Mutations in an antibody Fv modelled against a bacterial POTRA domain-containing protein

Target sequence: MRRMKWLALLFIGFALALAAGQEIKDVFGVPVYPGAKLDEATTKFLTESMGMNGKAFRTPDALAKVAEYYKTQGLKEIMVSEEGAMFKKGDDVDITLQNPWQNMQTGKMEKETLISIVKHD

Starting Fv, numbered sequentially along each chain: VH: EVQLVESGGGLVQPGGSLRLSCAASGFTLRNKLMHWVRQAPGQGLEWVAYIYAKYGTTSYADSVKGRFTISADTSKNTAYLQMNSLRAEDTAVYYCARNYYSRDSSSLSQYFGYWGQGTLVTVSS VL: DIQMTQSPSSLSASVGDRVTITCRASQSIFFWLAWYQQKPGKAPKLLIYSASNLQSGVPSRFSGSRSGTDFTLTISSLQPEDFATYYCQQTQFNSPVLTFGQGTKVEIK

The two are predicted to dock like this:
Amino acid sequence: MRRMKWLALLFIGFALALAAGQEIKDVFGVPVYPGAKLDEATTKFLTESMGMNGKAFRTPDALAKVAEYYKTQGLKEIMVSEEGAMFKKGDDVDITLQNPWQNMQTGKMEKETLISIVKHD
Amino acid sequence: EVQLVESGGGLVQPGGSLRLSCAASGFTLRNKLMHWVRQAPGQGLEWVAYIYAKYGTTSYADSVKGRFTISADTSKNTAYLQMNSLRAEDTAVYYCARNYYSRDSSSLSQYFGYWGQGTLVTVSS
Amino acid sequence: DIQMTQSPSSLSASVGDRVTITCRASQSIFFWLAWYQQKPGKAPKLLIYSASNLQSGVPSRFSGSRSGTDFTLTISSLQPEDFATYYCQQTQFNSPVLTFGQGTKVEIK
């Protein structure tokens, strides 16, 4: 009984880890920056409040490092600066980097890099 | 061709109410953020409110919160601004406006490329 | 909220003059700024978006630039049709709250 419960907890934990390990790797043909995590609240805000079709991701990596990654992904570079960057795929997919940025859900100035990948209708 | 036509302006006493309409054509209003912007006589532009009708999402400038309500009737492709508890400082031309998108811009920005011709609201005793 | 301080409030200029109008944001807005032209009795007209990009059909004598939180609209050689009031407007990607500058009236000297 005690060994079976421990094995069941380990097995459940392994299954949960496998499910949690499944990450979004690509949005509209644009790769998600390695290690970036989906920001579900910001994605919902962009979709439901700003009328955007896309997803937002967060990374603790500096904006400059994230921008260097996207410079190598076959995207059109629109602008790169210390606090923000914008790239495009084709005519209608925008990749926007921001750090810092104001979190409209909390009012807090966030210091992680925000990555927004949005397709224009 | 995108067109926005405001109506419903007029003379109203302080404390009164008025409803403005913005009739849209050339696009589906439900799918765009629709804004109201006002301009007092001889003064600058002031953003008032927006609606994203698809989700019923709204936001208001502090100067009008609790007094103004933005809404939409998607079957009529029309946005509305219900103005209650009107004050002398609400006297203005009211414009409706829609965002613009270009290949060289971000979808995340709100630039007003389309404007109506405005409707005048006068709040006076 | 972000405040936009526009200067000067008015200026007088002659046809052919180089005109410069400034807008300062109270905090970083990246390049998310637009310039509008408004003539008396008319709705505003979008001139420049994303700080420096000309809207279609806008003459090339108009240009925009950014240095930090300072934004500049330049008219390289003022024409008779350019006498108007000019507004900057901020937009912030993750905010529905929008702010205009107070305006700059460009008048005939």
């Amino acid at each position: 009984m005690r060994r079976m419960k421990w094995l069941a907890l380990l097995f459940i934990g392994f299954a949960l880890a496998l499910a949690a390990g499944q990450e979004i790797k690509d949005v509209f043909g644009v790769p998600v920056y390695p290690g970036a995590k989906l920001d579900e609240a910001t994605t919902k805000f962009l979709t439901e409040s700003m009328g955007m079709n896309g997803k937002a991701f967060r990374t603790p990596d500096a904006l400059a490092k994230v921008a260097e990654y996207y410079k190598t992904q076959g995207l059109k570079e629109i602008m790169v600066s210390e606090e923000g960057a914008m790239f495009k795929k084709g005519d209608d997919v925008d990749i926007t980097l921001q750090n810092p940025w104001q979190n409209m859900q909390t009012g807090k100035m966030e210091k992680e890099t925000l990555i927004s990948i949005v397709k224009h209708d | 061709e995108v067109q926005l036509v405001e109506s419903g302006g007029g003379l109203v006493q302080p404390g009164g109410s008025l409803r403005l309409s913005c009739a849209a054509s050339g696009f589906t209003l439900r799918n765009k953020l629709m804004h109201w912007v006002r301009q007092a006589p001889g003064q600058g532009l002031e953003w008032v409110a927006y609606i994203y009708a698809k989700y019923g999402t709204t936001s208001y400038a502090d100067s009008v919160k609790g007094r103004f309500t933005i809404s939409a009737d998607t079957s009529k492709n029309t946005a509305y601004l219900q103005m209650n508890s009107l004050r002398a400082e609400d006297t203005a031309v009211y414009y409706c406006a829609r965002n613009y998108y270009s290949r060289d811009s971000s979808s995340l920005s709100q630039y007003f490329g389309y404007w109506g011709q405005g409707t005048l609201v006068t709040v006076s005793s | 909220d972000i405040q936009m301080t526009q200067s000067p409030s008015s200026l007088s200029a002659s046809v052919g003059d180089r005109v410069t109008i400034t807008c300062r944001a109270s905090q970083s807005i990246f390049f998310w700024l637009a310039w509008y032209q408004q003539k008396p009795g008319k709705a505003p007209k979008l001139l420049i978006y994303s700080a420096s990009n000309l809207q279609s059909g806008v003459p090339s004598r108009f240009s925009g630039s950014r240095s930090g939180t300072d934004f500049t609209l330049t008219i390289s050689s003022l024409q008779p049709e350019d006498f108007a009031t000019y507004y900057c407007q901020q937009t912030q990607f993750n905010s529905p709250v929008l702010t205009f500058g107070q305006g700059t009236k460009v008048e005939i000297k």

All structures and binding changes described here are computational predictions, not laboratory measurements.

Binding-wise, the VL Asn94 to Leu variant is predicted to be unchanged. This CDR-L3 asparagine hydrogen bonds to the backbone of target Gln102 and rests against Met104. Leucine cannot form that bond and instead meets Leu46 in a target helix, a hydrophobic contact that may compensate. The starting design remains the current lead.

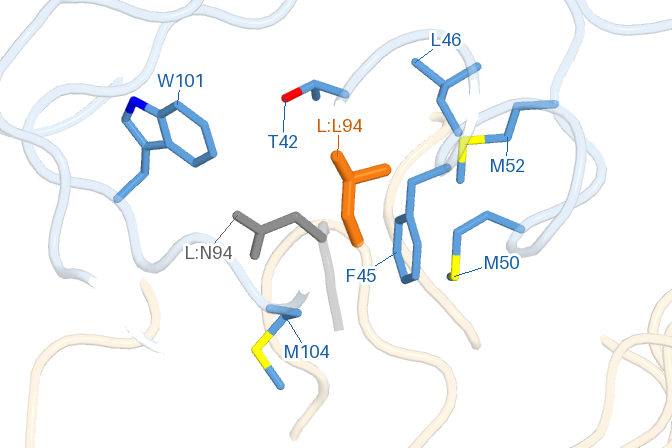
VL Asn94 to Leu near target Leu46 and Met104, with the old side chain gray, the new one orange and target residues blue. In every panel, a dashed line is a polar contact in that particular model; some don't hold up in repeat predictions, and the text doesn't count them.

In the VL Phe93 to Ile variant, the modelled interaction with the target is preserved. The CDR-L3 ring lies against target Gln98, whereas isoleucine reaches Met50, apparently an even exchange of packing partners. The mutation is not retained.

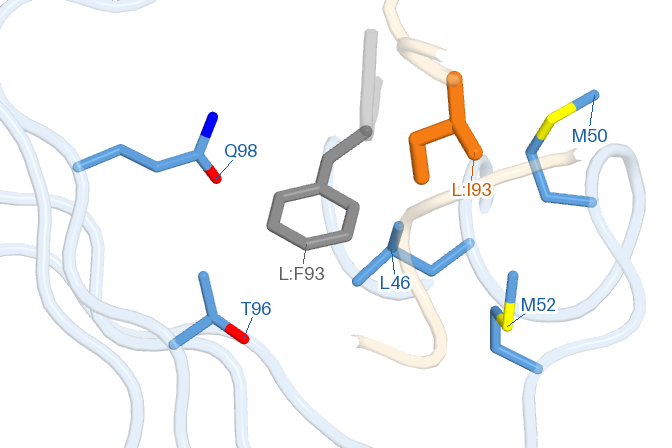
VL Phe93 to Ile, with target Met50 and Gln98.

VH Tyr52 to Ala with VL Phe93 to Tyr, when placed in the current lead, unfavorably shifts predicted binding. VH Tyr52 in CDR-H2 covers target Glu48 and Gly51, but alanine only grazes Gly51, and nearby VH contacts with Thr47, Glu48 and Met50 disappear. VL Tyr93 keeps the Gln98 contact. The missing VH ring is the likelier cause, although the pair does not separate the effects. Both are discarded.

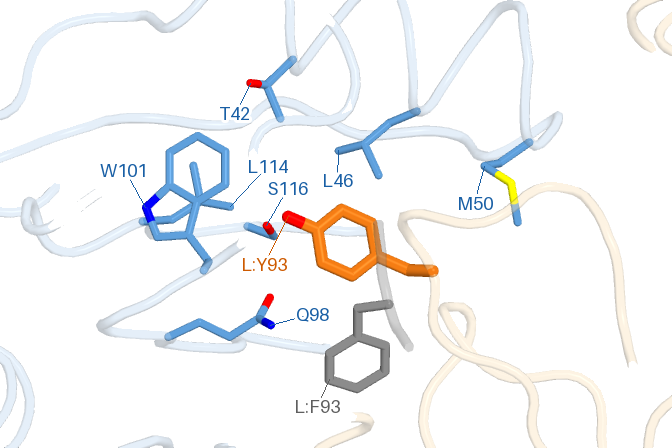
VL Phe93 to Tyr, with target Met50, Gln98 and Trp101.

The VH Arg103 to Ile variant is expected to bind about as well as the current lead. This CDR-H3 position loses its salt bridge to target Asp91, yet still packs there and keeps its backbone hydrogen bond to Lys88. The charge pair therefore seems dispensable. The lead is unchanged.

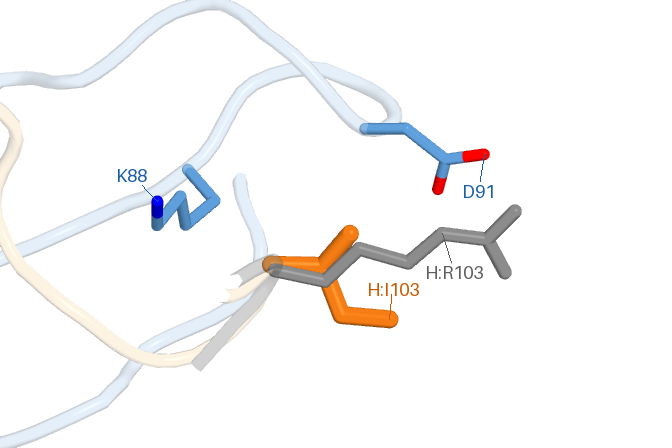
VH Arg103 to Ile, with target Lys88 and Asp91.

With VL Phe30 to Gly and VL Asn94 to Thr, the computed interaction is weakened. VL Phe30 in CDR-L1 spreads over target Met79, Glu83, Gly84 and Ala85, a surface that glycine cannot cover. VL Thr94 keeps the bond to the Gln102 backbone and adds contacts with Trp101 and the Met104 backbone. Removal of the ring plausibly outweighs these gains, though it is not tested alone. Neither mutation is kept.

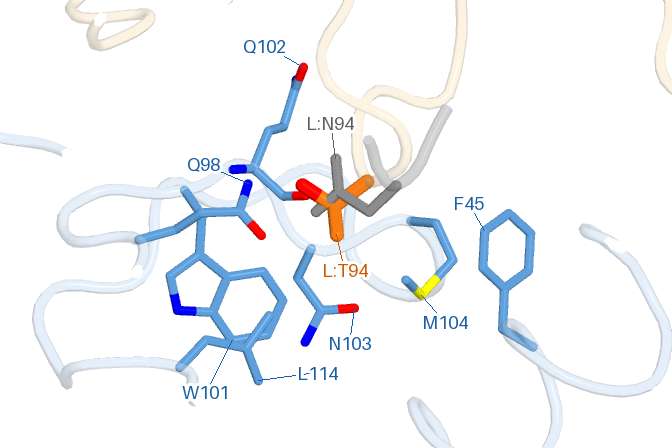
VL Asn94 to Thr, with target Trp101, Gln102 and Met104.

Combining VH Arg103 to His with VL Phe31 to Tyr leaves predicted binding where it was. Histidine replaces the salt bridge to target Asp91 with a hydrogen bond to its backbone, again suggesting that arginine is optional. The CDR-L1 tyrosine keeps the contact with target Met79 but loses Met86. The current lead stands.

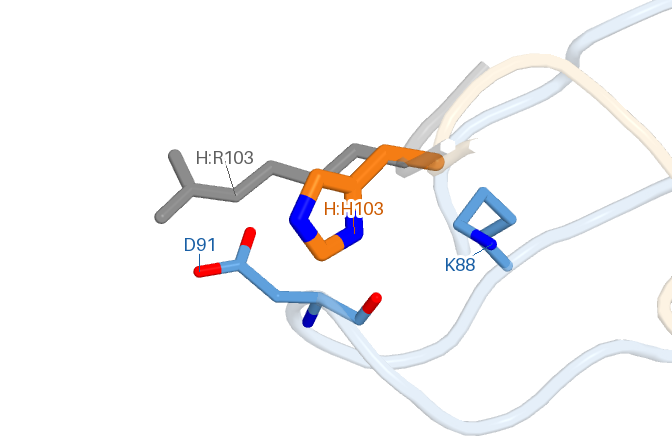
VH Arg103 to His, with target Lys88 and Asp91.

In predicted binding, the VH Leu108 to Glu variant is improved. This CDR-H3 leucine packs against target Met52 and Thr96, while glutamate lies against His120 and hydrogen bonds to it. A carboxylate is a good partner for histidine, which may explain the gain. The surroundings also adjust: VH Ser107 loses its bonds to target Asp94, VH Tyr101 packs against that aspartate, and VL Phe93 picks up Met52. This variant becomes the current lead.

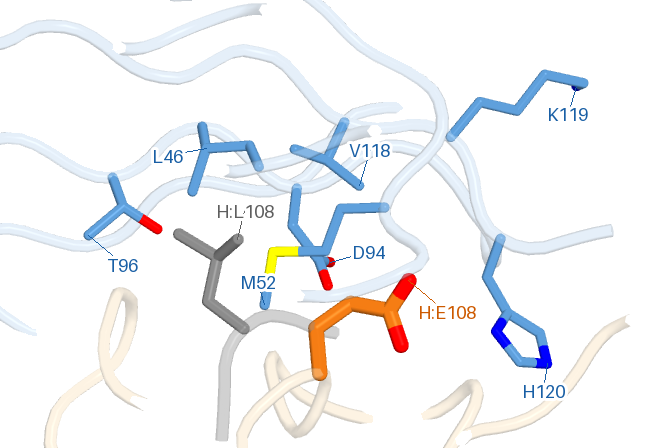
VH Leu108 to Glu, with target Met52, Thr96 and His120.

In the VH Tyr52 to Asp variant, the predicted interaction is greatly weakened, and no reliable binding arrangement emerges. Aspartate removes the ring covering target Glu48 and Gly51 and would put a negative charge near Glu48. Together with the earlier alanine variant, this suggests a need for a large, uncharged side chain. Tyrosine stays.

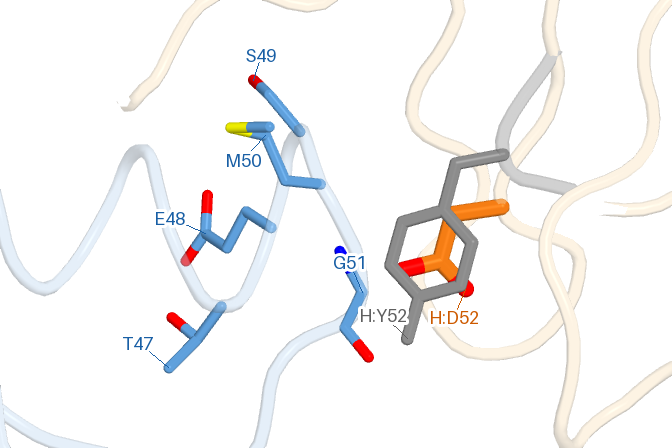
VH Tyr52 to Asp, with target Glu48 and Gly51.

VH Arg30 to Ser leaves modelled binding essentially as it was. Neither residue makes a persistent target contact from this CDR-H1 position, which is consistent with the neutral result. The mutation is not adopted.

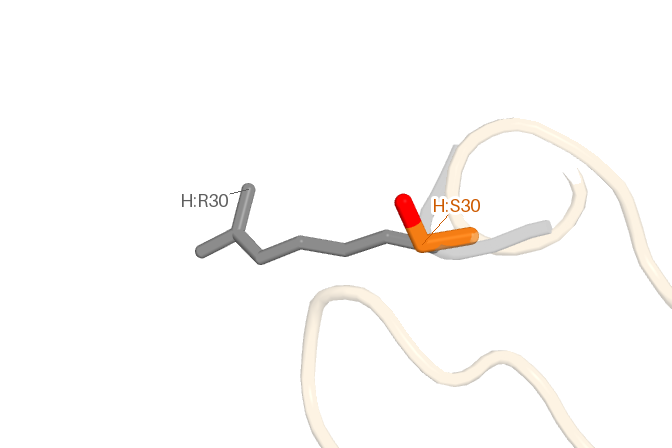
VH Arg30 to Ser, with no target residue close enough to be drawn.

Binding-wise, the variant carrying VH Thr57 to Val and VH Asp104 to Gln is predicted to be severely impaired. In the current lead, VH Thr57 in CDR-H2 hydrogen bonds to the backbone of target Glu48 and packs against Ser49, while the backbone of VH Asp104 in CDR-H3 bonds to Lys76. The variant binds in a shifted position, with valine against target Gln102, Met104, Gln105 and Gly107, and glutamine only brushing His120 and Asp121. Losing the threonine hydroxyl may release the target helix, but either mutation could be responsible. Both are dropped.

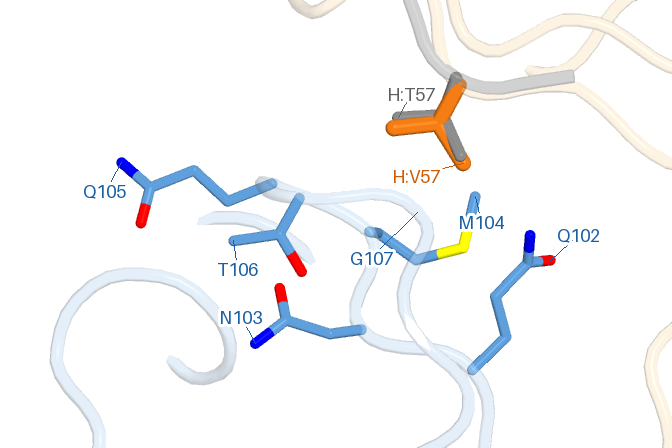
VH Thr57 to Val near target Gln102, Met104 and Gln105, with the old binder laid onto the new pose.

With VH Tyr101 to His, the modelled interaction is weakened. This CDR-H3 tyrosine hydrogen bonds to target Lys88 and Asp94 and packs against Asp94 and His120. The shorter histidine appears unable to span these partners and makes only marginal contact with Asp121. The bond from VH Glu108 to target His120 is also lost, and tyrosine is retained.

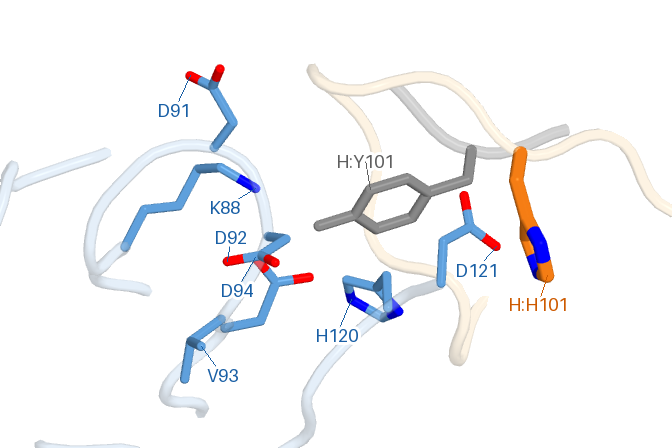
VH Tyr101 to His, with target Lys88, Asp94, His120 and Asp121.

VL Ser95 to Pro shifts predicted binding sharply for the worse. Serine sits against target Met104, whereas proline scarcely reaches Met104 or Gln102. A second proline beside VL Pro96 may constrain CDR-L3 unfavorably, and CDR-H3 also loses bonds to target Lys76 and His120. The mutation is rejected.

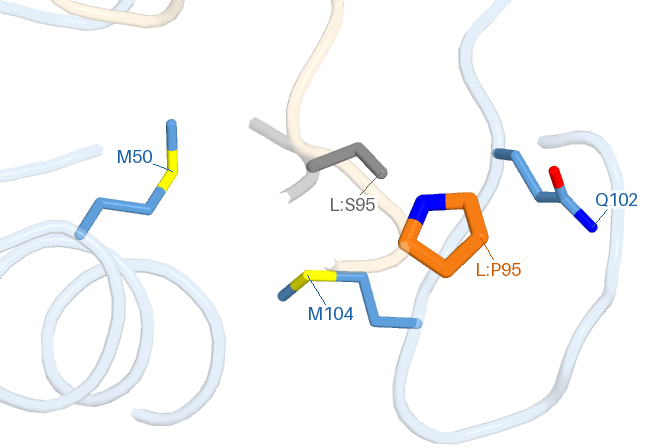
VL Ser95 to Pro, with target Gln102 and Met104.

The VL Ser28 to Asn variant is expected to bind less well. The CDR-L1 serine hydrogen bonds to target Glu83, and asparagine, although also polar, fails to reproduce that bond. VL Phe93 loses its packing against target Thr96 and Ser116 as well. The compact hydroxyl seems to fit better, and serine stays.

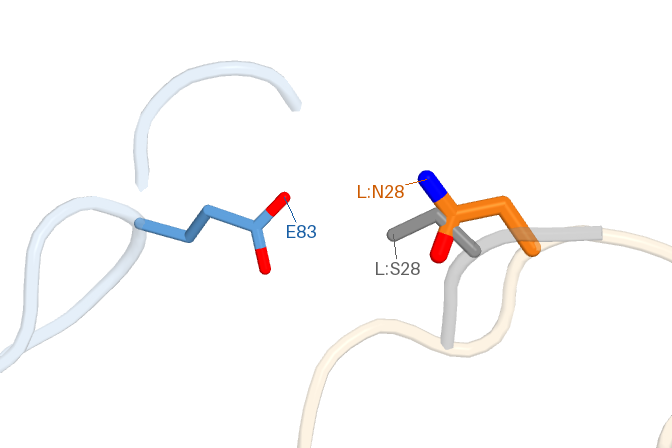
VL Ser28 to Asn near target Glu83, with the old binder laid onto the new pose.

In the VL Trp32 to Phe variant, the computed interaction is reduced. This CDR-L1 tryptophan lies on Thr96 and Gln98 of a target strand. Phenylalanine only skims them, suggesting that the larger ring is needed to reach this surface. The current lead is kept.

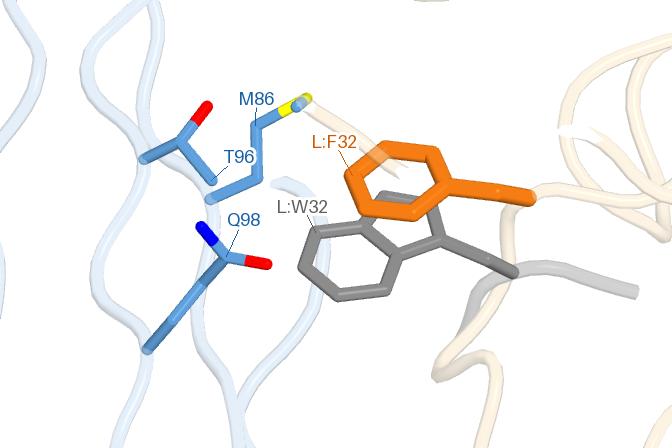
VL Trp32 to Phe, with target Met86, Thr96 and Gln98.

VH Ser106 to Phe, introduced into the current lead, shifts modelled binding unfavorably. Serine in CDR-H3 contacts target Met86 and hydrogen bonds to Asp94. Phenylalanine packs against both and against Lys88, but cannot supply the bond, and neighboring bonds to target Lys76 and His120 vanish. Its bulk probably disturbs this polar network, and it is not retained.

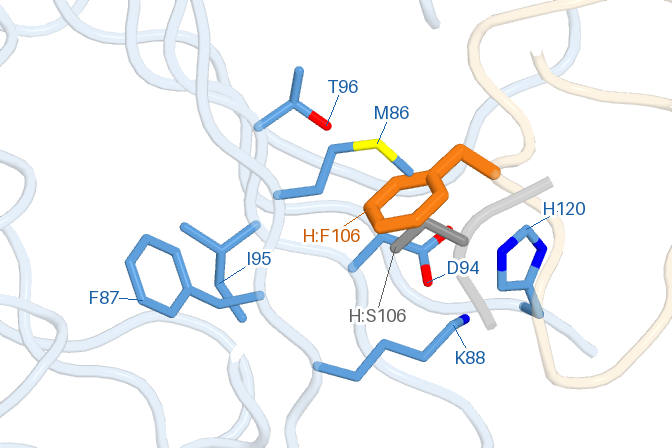
VH Ser106 to Phe, with target Met86, Lys88 and Asp94.

Binding-wise, the variant with VH Asp104 to Thr and VL Phe31 to Ile is predicted to be improved. Threonine keeps the backbone hydrogen bond to target Lys76, and isoleucine keeps the Met79 contact while giving up Met86. VL Asn94 gains a hydrogen bond to target Gln98. The contacts at the mutated positions do not explain the gain, and neither mutation can be credited alone. Both enter the current lead.

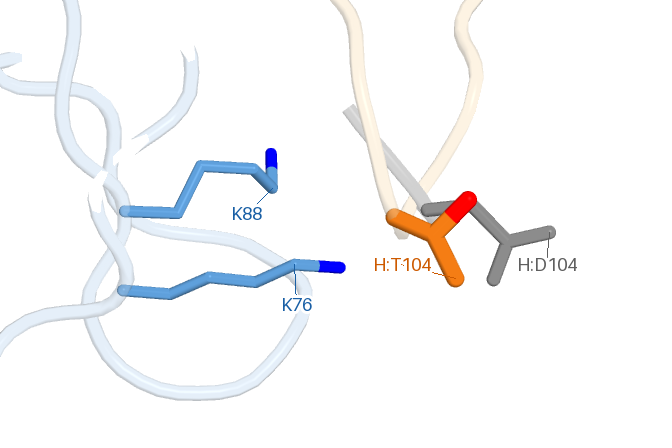
VH Asp104 to Thr, with target Lys76 and Lys88.

With VH Tyr50 to Phe and VH Tyr101 to Ile, the predicted interaction is greatly weakened. Phenylalanine in CDR-H2 lacks the hydroxyl that bonds to the backbone of target Ser49. Isoleucine makes no lasting target contact, forfeiting Lys88, Asp94 and His120, and adjacent CDR-H3 contacts with Asp91 and Lys76 are lost. The histidine variant already points to the value of VH Tyr101, but the share due to VH Tyr50 is unresolved. Neither mutation is kept.

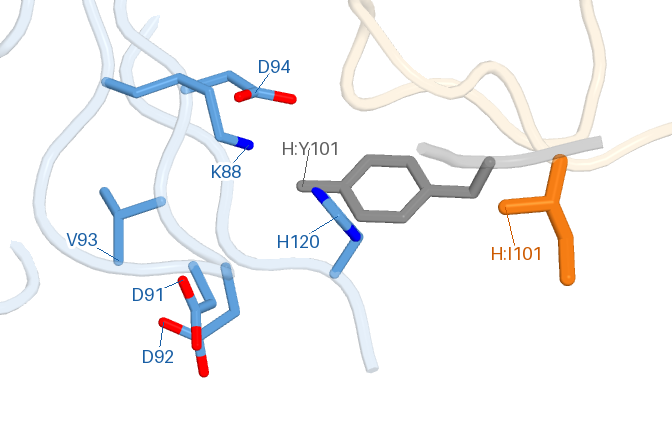
VH Tyr101 to Ile, with target Lys88, Asp94 and His120.

The best design carries VH Asp104 to Thr, VH Leu108 to Glu and VL Phe31 to Ile. It is predicted to bind far better than the starting Fv, through a confidently modelled interface.

Final Fv: VH: EVQLVESGGGLVQPGGSLRLSCAASGFTLRNKLMHWVRQAPGQGLEWVAYIYAKYGTTSYADSVKGRFTISADTSKNTAYLQMNSLRAEDTAVYYCARNYYSRTSSSESQYFGYWGQGTLVTVSS VL: DIQMTQSPSSLSASVGDRVTITCRASQSIFIWLAWYQQKPGKAPKLLIYSASNLQSGVPSRFSGSRSGTDFTLTISSLQPEDFATYYCQQTQFNSPVLTFGQGTKVEIK

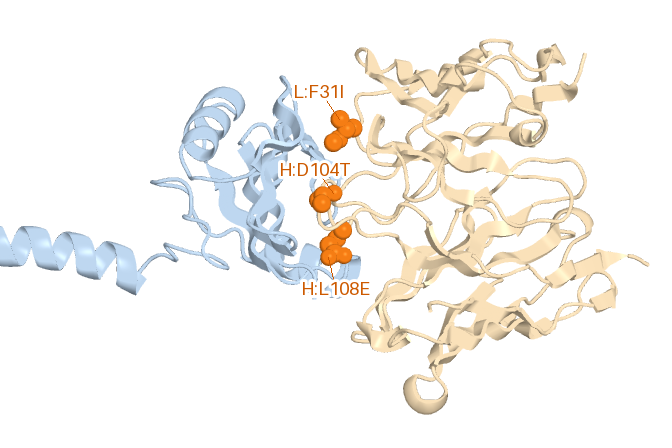
The final complex, with the target pale blue, the binder pale orange and side chains that differ from the start as orange spheres.

Against target Lys88, Asp94 and His120, the predictions favor polar side chains of suitable reach: tyrosine at VH 101, glutamate at VH 108 and a small residue such as serine at VH 106. At the target helix around Glu48 and Ser49, they favor the ring of VH Tyr52 and, on evidence from paired mutations only, the hydroxyls of VH Tyr50 and Thr57. VL Trp32 suits target Thr96 and Gln98, VL Phe30 probably suits the surface from Met79 to Ala85, and serine is preferred at VL 28 and VL 95.

VH 30, VH 103, VL 93 and VL 94 tolerate some substitution, and VH Thr104 with VL Ile31 is favored as a pair. The predictions argue against shrinking the principal aromatic side chains, placing an acid at VH 52, adding bulk at VH 106 or putting proline at VL 95.